# Side-chain changes in a minibinder against a bacterial methyltransferase

The target was a bacterial methyltransferase.

Target sequence: MGSDSLYQAIWAVVATVPPGWVTTYGEVARRLERCGSRQVGYALSALEAGSDIPWHRVVNRLGEISPRSQGDDHHQRERLEEEGVLFDGRGRIDLERYRWELGWESGRGERR

Starting binder sequence: QNELRRAMRAFLKLNKEFMKAMRRGRGSPEDRKRRRRFYARFRRLRKILMRLIRREEARRRRR

The two are predicted to dock like this:
């Protein structure tokens, strides 16, 4: 009951991340009352196969994709690369370049 | 809430339409204009969705 409402809110926040950008579990959690990074992970894991929610755009605070909670890590990386997100030699995403700031209205949409 | 779910679906549809359009073109003046229009629409819908999220959070807090 309450967790279903929280999951809906988490999914809605994640839905605001545009193609070519990423956010972190912590940033999503900070947009919601009584929500931690682990709950964001749980909500994304609860998505049904074929969901249109862009779970692939959520990465950890180091810019790393999850090796376990999403199953096939190769699949998440492929989706991000199709959107123009680059990974470095250690498999990390440069968050200063690609992080979408949830709740901000400053001139985003250009690469830095 | 029904409003939140509807807004989220509209937002996801916009995302899919943008990705399909971008697969066809790269870097032309028309592509840059289309990208700018997408982000303008995206920002407007995002404001609506964020407002609905905040309202849902306020309801959860008061219960």
């Amino acid at each position: 009951m309450g967790s279903d409402s929280l999951y809906q809110a988490i999914w809605a926040v994640v839905a605001t991340v545009p193609p070519g950008w990423v956010t972190t579990y912590g940033e999503v959690a900070r947009r919601l009352e009584r929500c931690g990074s682990r709950q964001v992970g749980y909500a994304l894991s609860a998505l049904e196969a074929g969901s249109d929610i862009p779970w692939h755009r959520v990465v950890n605070r180091l810019g790393e994709i999850s090796p376990r909670s999403q199953g096939d890590d190769h699949h998440q990386r492929e989706r991000l690369e199709e959107e123009g997100v680059l990974f470095d030699g250690r498999g990390r995403i440069d968050l200063e370049r690609y992080r979408w700031e949830l709740g901000w209205e400053s001139g985003r949409g250009e690469r830095r | 809430q029904n409003e939140l779910r509807r807004a989220m679906r509209a937002f996801l549809k916009l995302n899919k339409e943008f990705m399909k359009a971008m697969r066809r073109g790269r870097g032309s003046p028309e592509d840059r204009k289309r990208r700018r229009r997408f982000y303008a629409r995206f920002r407007r819908l995002r404001k609506i969705l964020m407002r609905l999220i905040r309202r849902e959070e306020a309801r959860r807090r008061r219960r």

All structures and binding outcomes described here were computed, and none was measured in an assay.

1. R46Q changed binder Arg46 in helix 2, which lay against target Thr16 and hydrogen-bonded to the backbone of target Glu101. Relative to the starting design, the first reference, the predicted interaction was stronger. Gln46 kept the Thr16 contact and added a hydrogen bond to it, suggesting that a shorter, neutral amide suited this hydroxyl-bearing neighbor. This design became the reference.

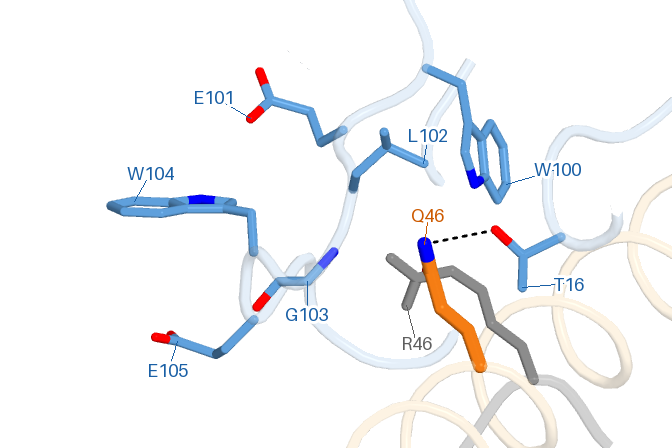
R46Q near target Thr16 and Glu101, with the old side chain gray, the new one orange and target residues blue. The close-ups each come from a single predicted structure, whose polar contacts are dashed; a bond that most other predictions lack is treated as absent in the text.

2. L12A shortened binder Leu12 in helix 1, which touched target Asp52 and Ile53. Computed binding was essentially unaltered. Ala12 reached only Asp52, so the leucine's bulk appeared dispensable, although contacts gained elsewhere may have compensated. The reference stood.

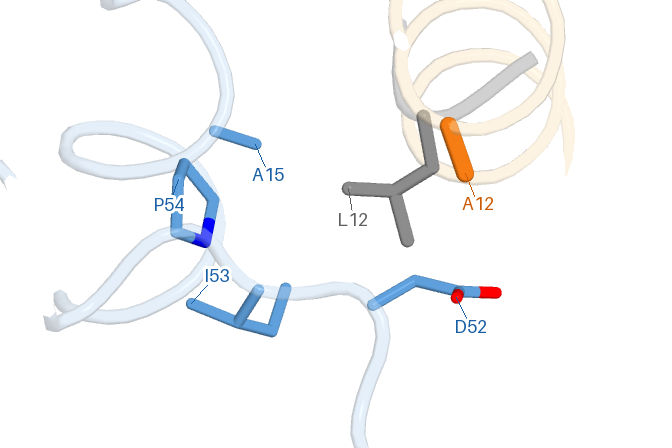
L12A beside target Asp52 and Ile53.

3. L12K+F42D+R43V changed binder Leu12 together with two helix 2 residues: Phe42, which rested against target Thr16 and Pro18, and Arg43, against target Trp100. The predicted effect on binding was strongly detrimental, and no reliable bound arrangement emerged. Placing charges at two hydrophobic positions was plausibly costly, but no single change could be blamed. None was kept.

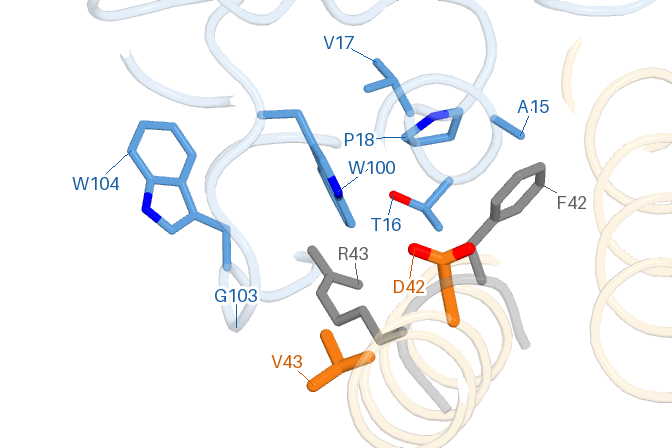
R43V and F42D near target Thr16, Pro18 and Trp100.

4. R23D reversed the charge of binder Arg23 in helix 1, which grazed target Glu82. The design was expected to fall short of the reference in binding and was dropped. Asp23 made no lasting target contact. An acidic side chain probably replaced a weak attraction to Glu82 with repulsion.

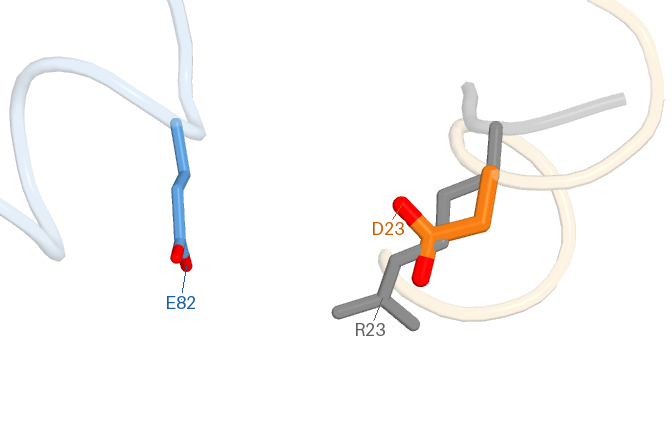
R23D opposite target Glu82.

5. F42W+E56P+R61H changed three binder residues in helix 2. Phe42 contacted target Thr16 and Pro18, Glu56 brushed target Ser5, and Arg61 formed a salt bridge with target Glu33. The combination seemed to hurt predicted binding and was discarded. The binder shifted, with Trp42 hydrogen-bonding to the Thr16 backbone and reaching target Trp100 and Gly103, while Pro56 and His61 made no steady contact. The larger ring, a helix-disrupting proline and the lost salt bridge could each have contributed.

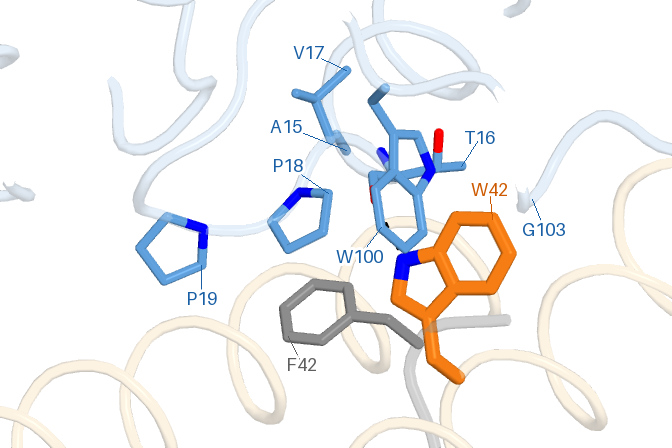
F42W among target Thr16, Pro18, Trp100 and Gly103.

6. Y39F removed the hydroxyl of binder Tyr39 in helix 2, which sat against target Pro18, Trp21 and Trp100 and hydrogen-bonded to Trp21. Relative to the reference, the modelled interaction was much weaker. Phe39 kept all three ring contacts but lacked the hydrogen bond, pointing to the hydroxyl as an important anchor. Tyrosine was retained.

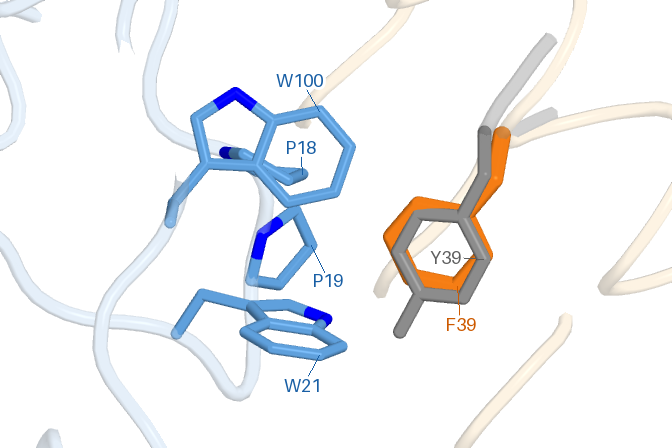
Y39F beside target Pro18, Trp21 and Trp100.

7. Q1S changed binder Gln1, an N-terminal loop residue with no persistent target contact. Computed binding stayed about the same. Ser1 only skimmed target Gln8, consistent with a peripheral side chain that contributed little. The reference was unchanged.

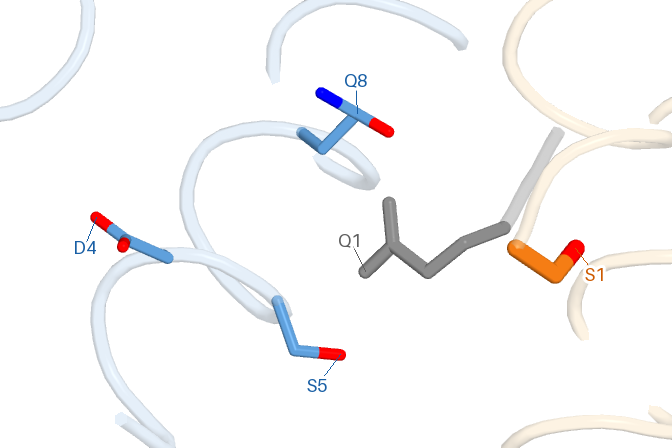
Q1S near target Gln8.

8. M8I changed binder Met8 in helix 1, which contacted target Trp11, Ala12 and Ile53. The predicted effect on binding was favorable. Ile8 kept Trp11 and Ala12 but no longer reached Ile53, so the contacts alone did not explain the gain. A less flexible hydrophobic side chain may have settled more readily against this target helix. This design became the reference.

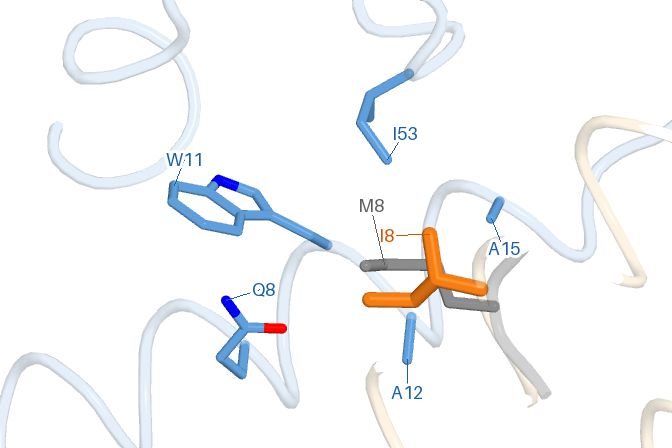
M8I near target Trp11, Ala12 and Ile53.

9. R43E+Q46L+R60M changed three binder residues in helix 2. Arg43 leaned on target Trp100, Gln46 touched target Thr16 and Leu102 and hydrogen-bonded to Thr16 and the Glu101 and Leu102 backbone, and Arg60 hydrogen-bonded to target Ser5. The design was expected to fall far short of the reference in binding, and it could not be placed reliably on the target. Lost hydrogen bonds and a new negative charge near Glu101 were possible causes that could not be separated. All three changes were dropped.

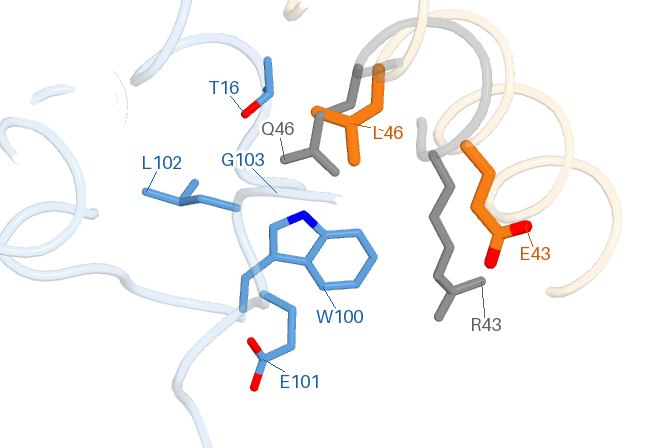
Q46L and R43E, laid onto the earlier design's pose, near target Thr16, Trp100, Glu101 and Leu102.

10. Y39A removed the ring and hydroxyl through which binder Tyr39 engaged target Pro18, Trp21 and Trp100. The change seemed to hurt predicted binding severely and was discarded. Ala39 made no sustained target contact. Together with design 6, this suggested that the site needed a ring positioning a hydrogen-bonding group at Trp21.

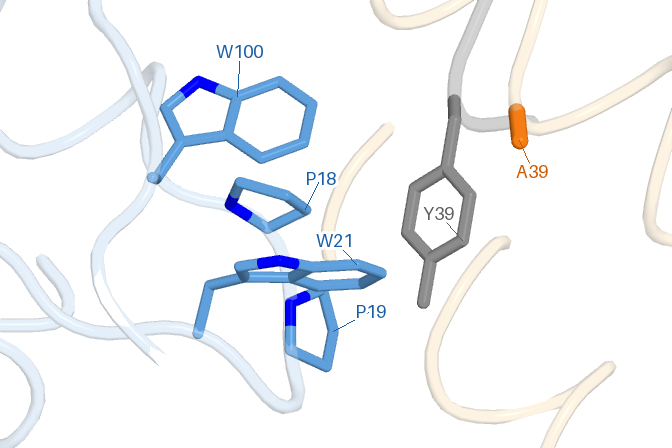
Y39A near target Pro18, Trp21 and Trp100.

11. F42L changed binder Phe42, which in this reference covered target Thr16, Pro18 and Pro19. The predicted interaction was far weaker than that of the reference, with no dependable binding geometry. Hydrophobic character alone appeared insufficient, perhaps because a flat phenyl ring fitted against the prolines better than a branched chain. Phenylalanine stayed.

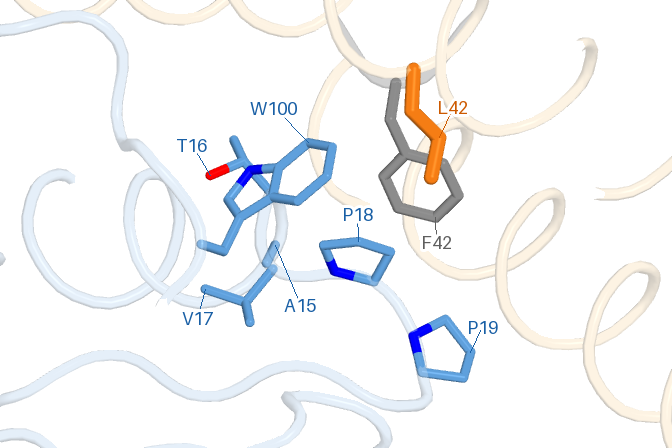
F42L beside target Thr16, Pro18 and Pro19.

12. M19H changed binder Met19 in helix 1, which lay against target Pro19 and Glu83. Computed binding was weaker, and the change was not kept. His19 touched the same two residues, leaving the decline unexplained by its contacts. A rigid, polar ring may have matched the proline surface less well than flexible methionine.

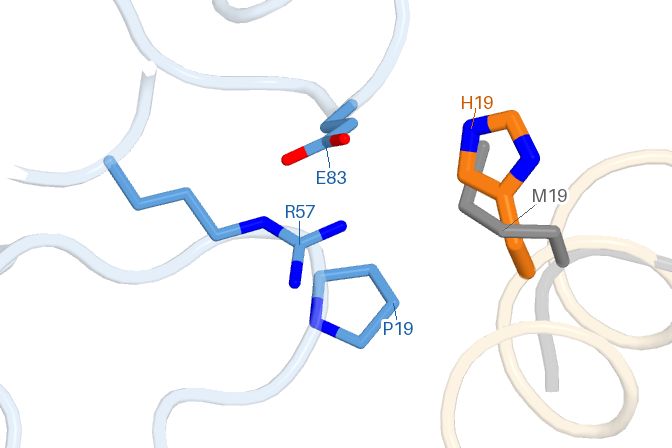
M19H beside target Pro19 and Glu83.

13. M50F changed binder Met50 in helix 2, whose only target contact was Arg31. The effect on modelled binding was favorable. Phe50 kept that contact and also reached target Val13 and Leu102, probably covering a hydrophobic patch that methionine had left underused. This design became the reference.

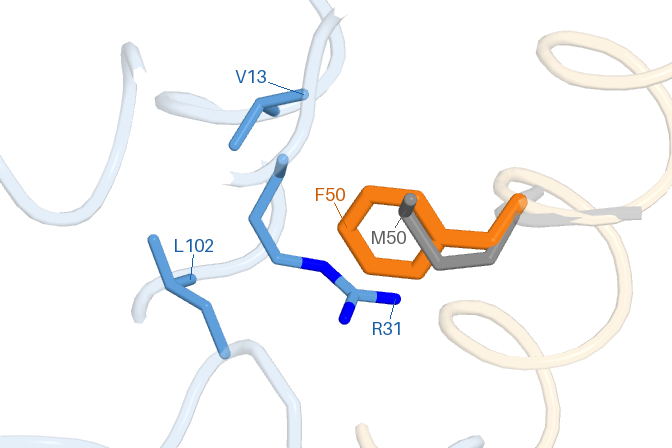
M50F among target Val13, Arg31 and Leu102.

14. R5A shortened binder Arg5 in helix 1, which made only glancing contact with target Gln8. The design was expected to roughly equal the reference in binding and did not replace it. Ala5 remained marginally in touch with Gln8, suggesting that neither length nor charge mattered much at this edge.

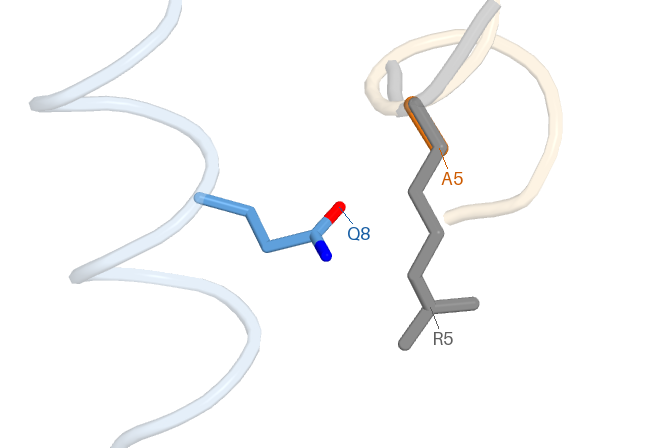
R5A near target Gln8.

15. F11L changed binder Phe11 in helix 1, which rested against target Ala15 and Thr16. The change seemed to hurt predicted binding greatly, and the reference stood. Leu11 touched only Thr16, while binder Ile8 lost target Trp11 and binder Tyr39 lost target Trp100. In this sequence context, the smaller side chain may have left the central packing incomplete.

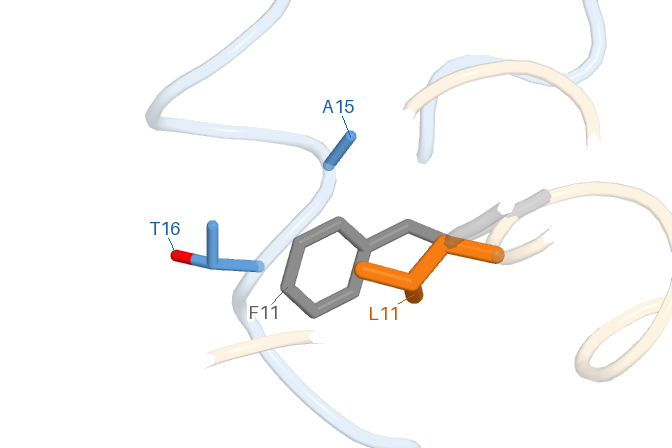
F11L beside target Ala15 and Thr16.

16. Q1N+L4I+F11L combined three changes toward the binder's N-terminus. Gln1 grazed target Ser5, Leu4 in helix 1 contacted target Gln8 and Ala9, and Phe11 contacted target Ala15 and Thr16. Relative to the reference, the predicted interaction was stronger. The Asn1 backbone hydrogen-bonded to Gln8, Ile4 touched Gln8, and Leu11 now reached both Ala15 and Thr16. Binder Arg23 also gained a salt bridge with target Glu82. The contrast with design 15 suggested that the accompanying changes let helix 1 seat in a way that accommodated leucine, although no individual change could be credited. This design became the reference.

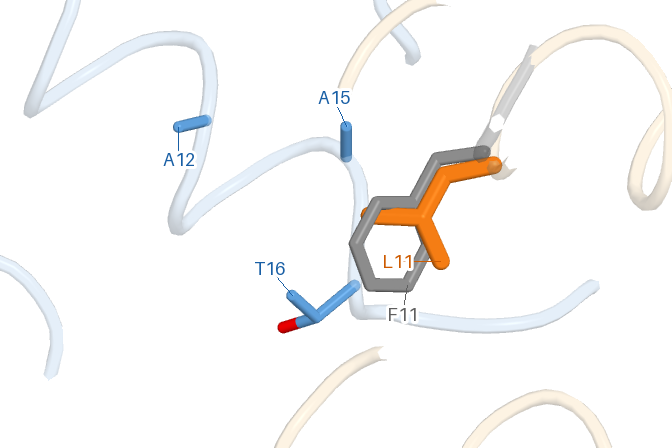
F11L near target Ala12, Ala15 and Thr16.

17. M22W enlarged binder Met22 in helix 1, which touched target Pro19 and Glu83. Computed binding was much weaker, and methionine was retained. Trp22 kept Glu83 and hydrogen-bonded to the backbone of target Glu82 but lost Pro19. The bulky indole probably fitted poorly against the proline, and the new bond did not appear to compensate.

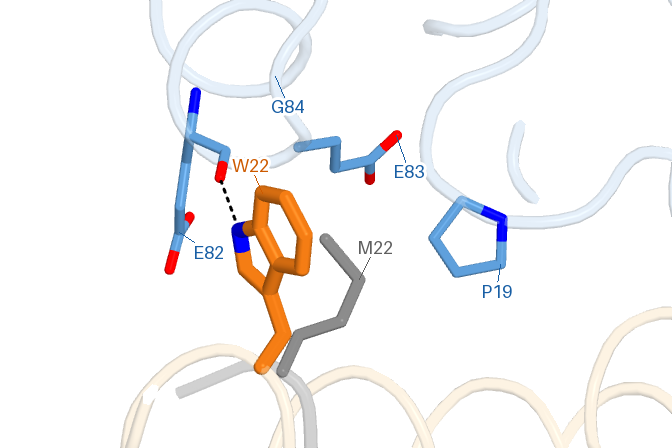
M22W near target Pro19, Glu82 and Glu83.

18. R43L changed binder Arg43, which lay along target Trp100. The predicted effect on binding was strongly detrimental, and the change was dropped. Leu43 still touched Trp100, but binder Ile4, Leu11 and Met22 each lost a target contact. Arginine may have supplied a cation–π interaction or attraction to nearby target Glu101, which would also fit the declines in designs 3 and 9.

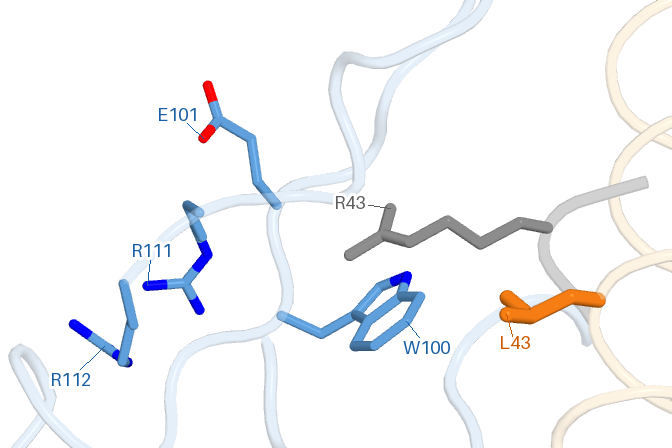
R43L beside target Trp100 and Glu101.

19. Y39F was tested on the updated reference, where binder Tyr39 still contacted target Pro18, Trp21 and Trp100 and hydrogen-bonded to Trp21. The design was expected to fall far short of the reference in binding and was not kept. Phe39 retained Pro18 and Trp21 but lost Trp100 and the hydrogen bond. As in design 6, the hydroxyl appeared to be important.

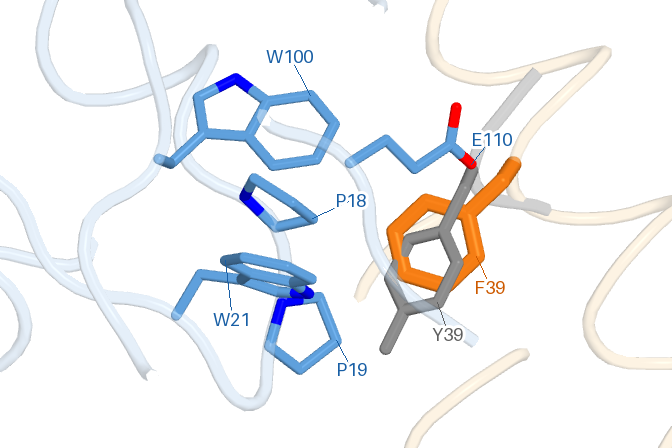
Y39F near target Pro18, Trp21 and Trp100.

Design 16 was the best overall, carrying Q1N+L4I+M8I+F11L+R46Q+M50F. Its interface was modelled with confidence, and it was predicted to bind far better than the starting design.

Final binder sequence: NNEIRRAIRALLKLNKEFMKAMRRGRGSPEDRKRRRRFYARFRRLQKILFRLIRREEARRRRR

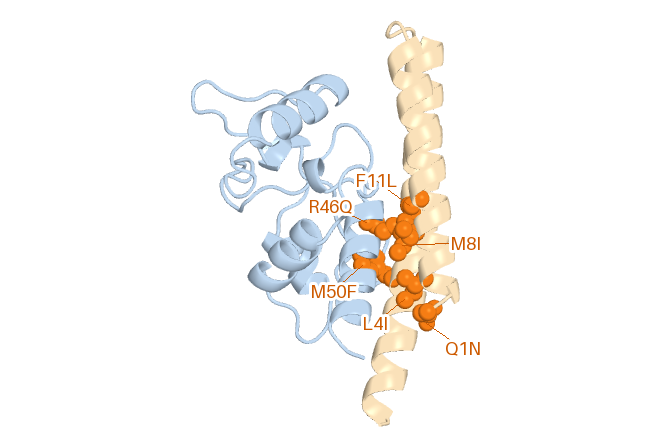
The final complex, with the target pale blue, the binder pale orange and side chains that differ from the start shown as orange spheres.

Taken together, the predictions favored a binder whose helix 2 gripped the target surface formed by Thr16, Pro18, Pro19, Trp21 and Trp100. This called for tyrosine at binder position 39, hydrogen-bonded to target Trp21, phenylalanine at 42 against the prolines, and arginine at 43 along Trp100. A neutral amide suited binder position 46 beside target Thr16, and an aromatic ring suited position 50 between target Val13, Arg31 and Leu102.

On helix 1, the predictions favored isoleucine at binder position 8 against target Ala12, and flexible methionines at 19 and 22 against target Pro19 and Glu83. Position 11 accepted leucine only in the company of Asn1 and Ile4, whereas positions 1, 5 and 12 each tolerated a smaller side chain. The changes to avoid were removing the hydroxyl at binder position 39, placing leucine at 42 or 43, introducing histidine at 19 or tryptophan at 22, and putting a negative charge at 23 opposite target Glu82.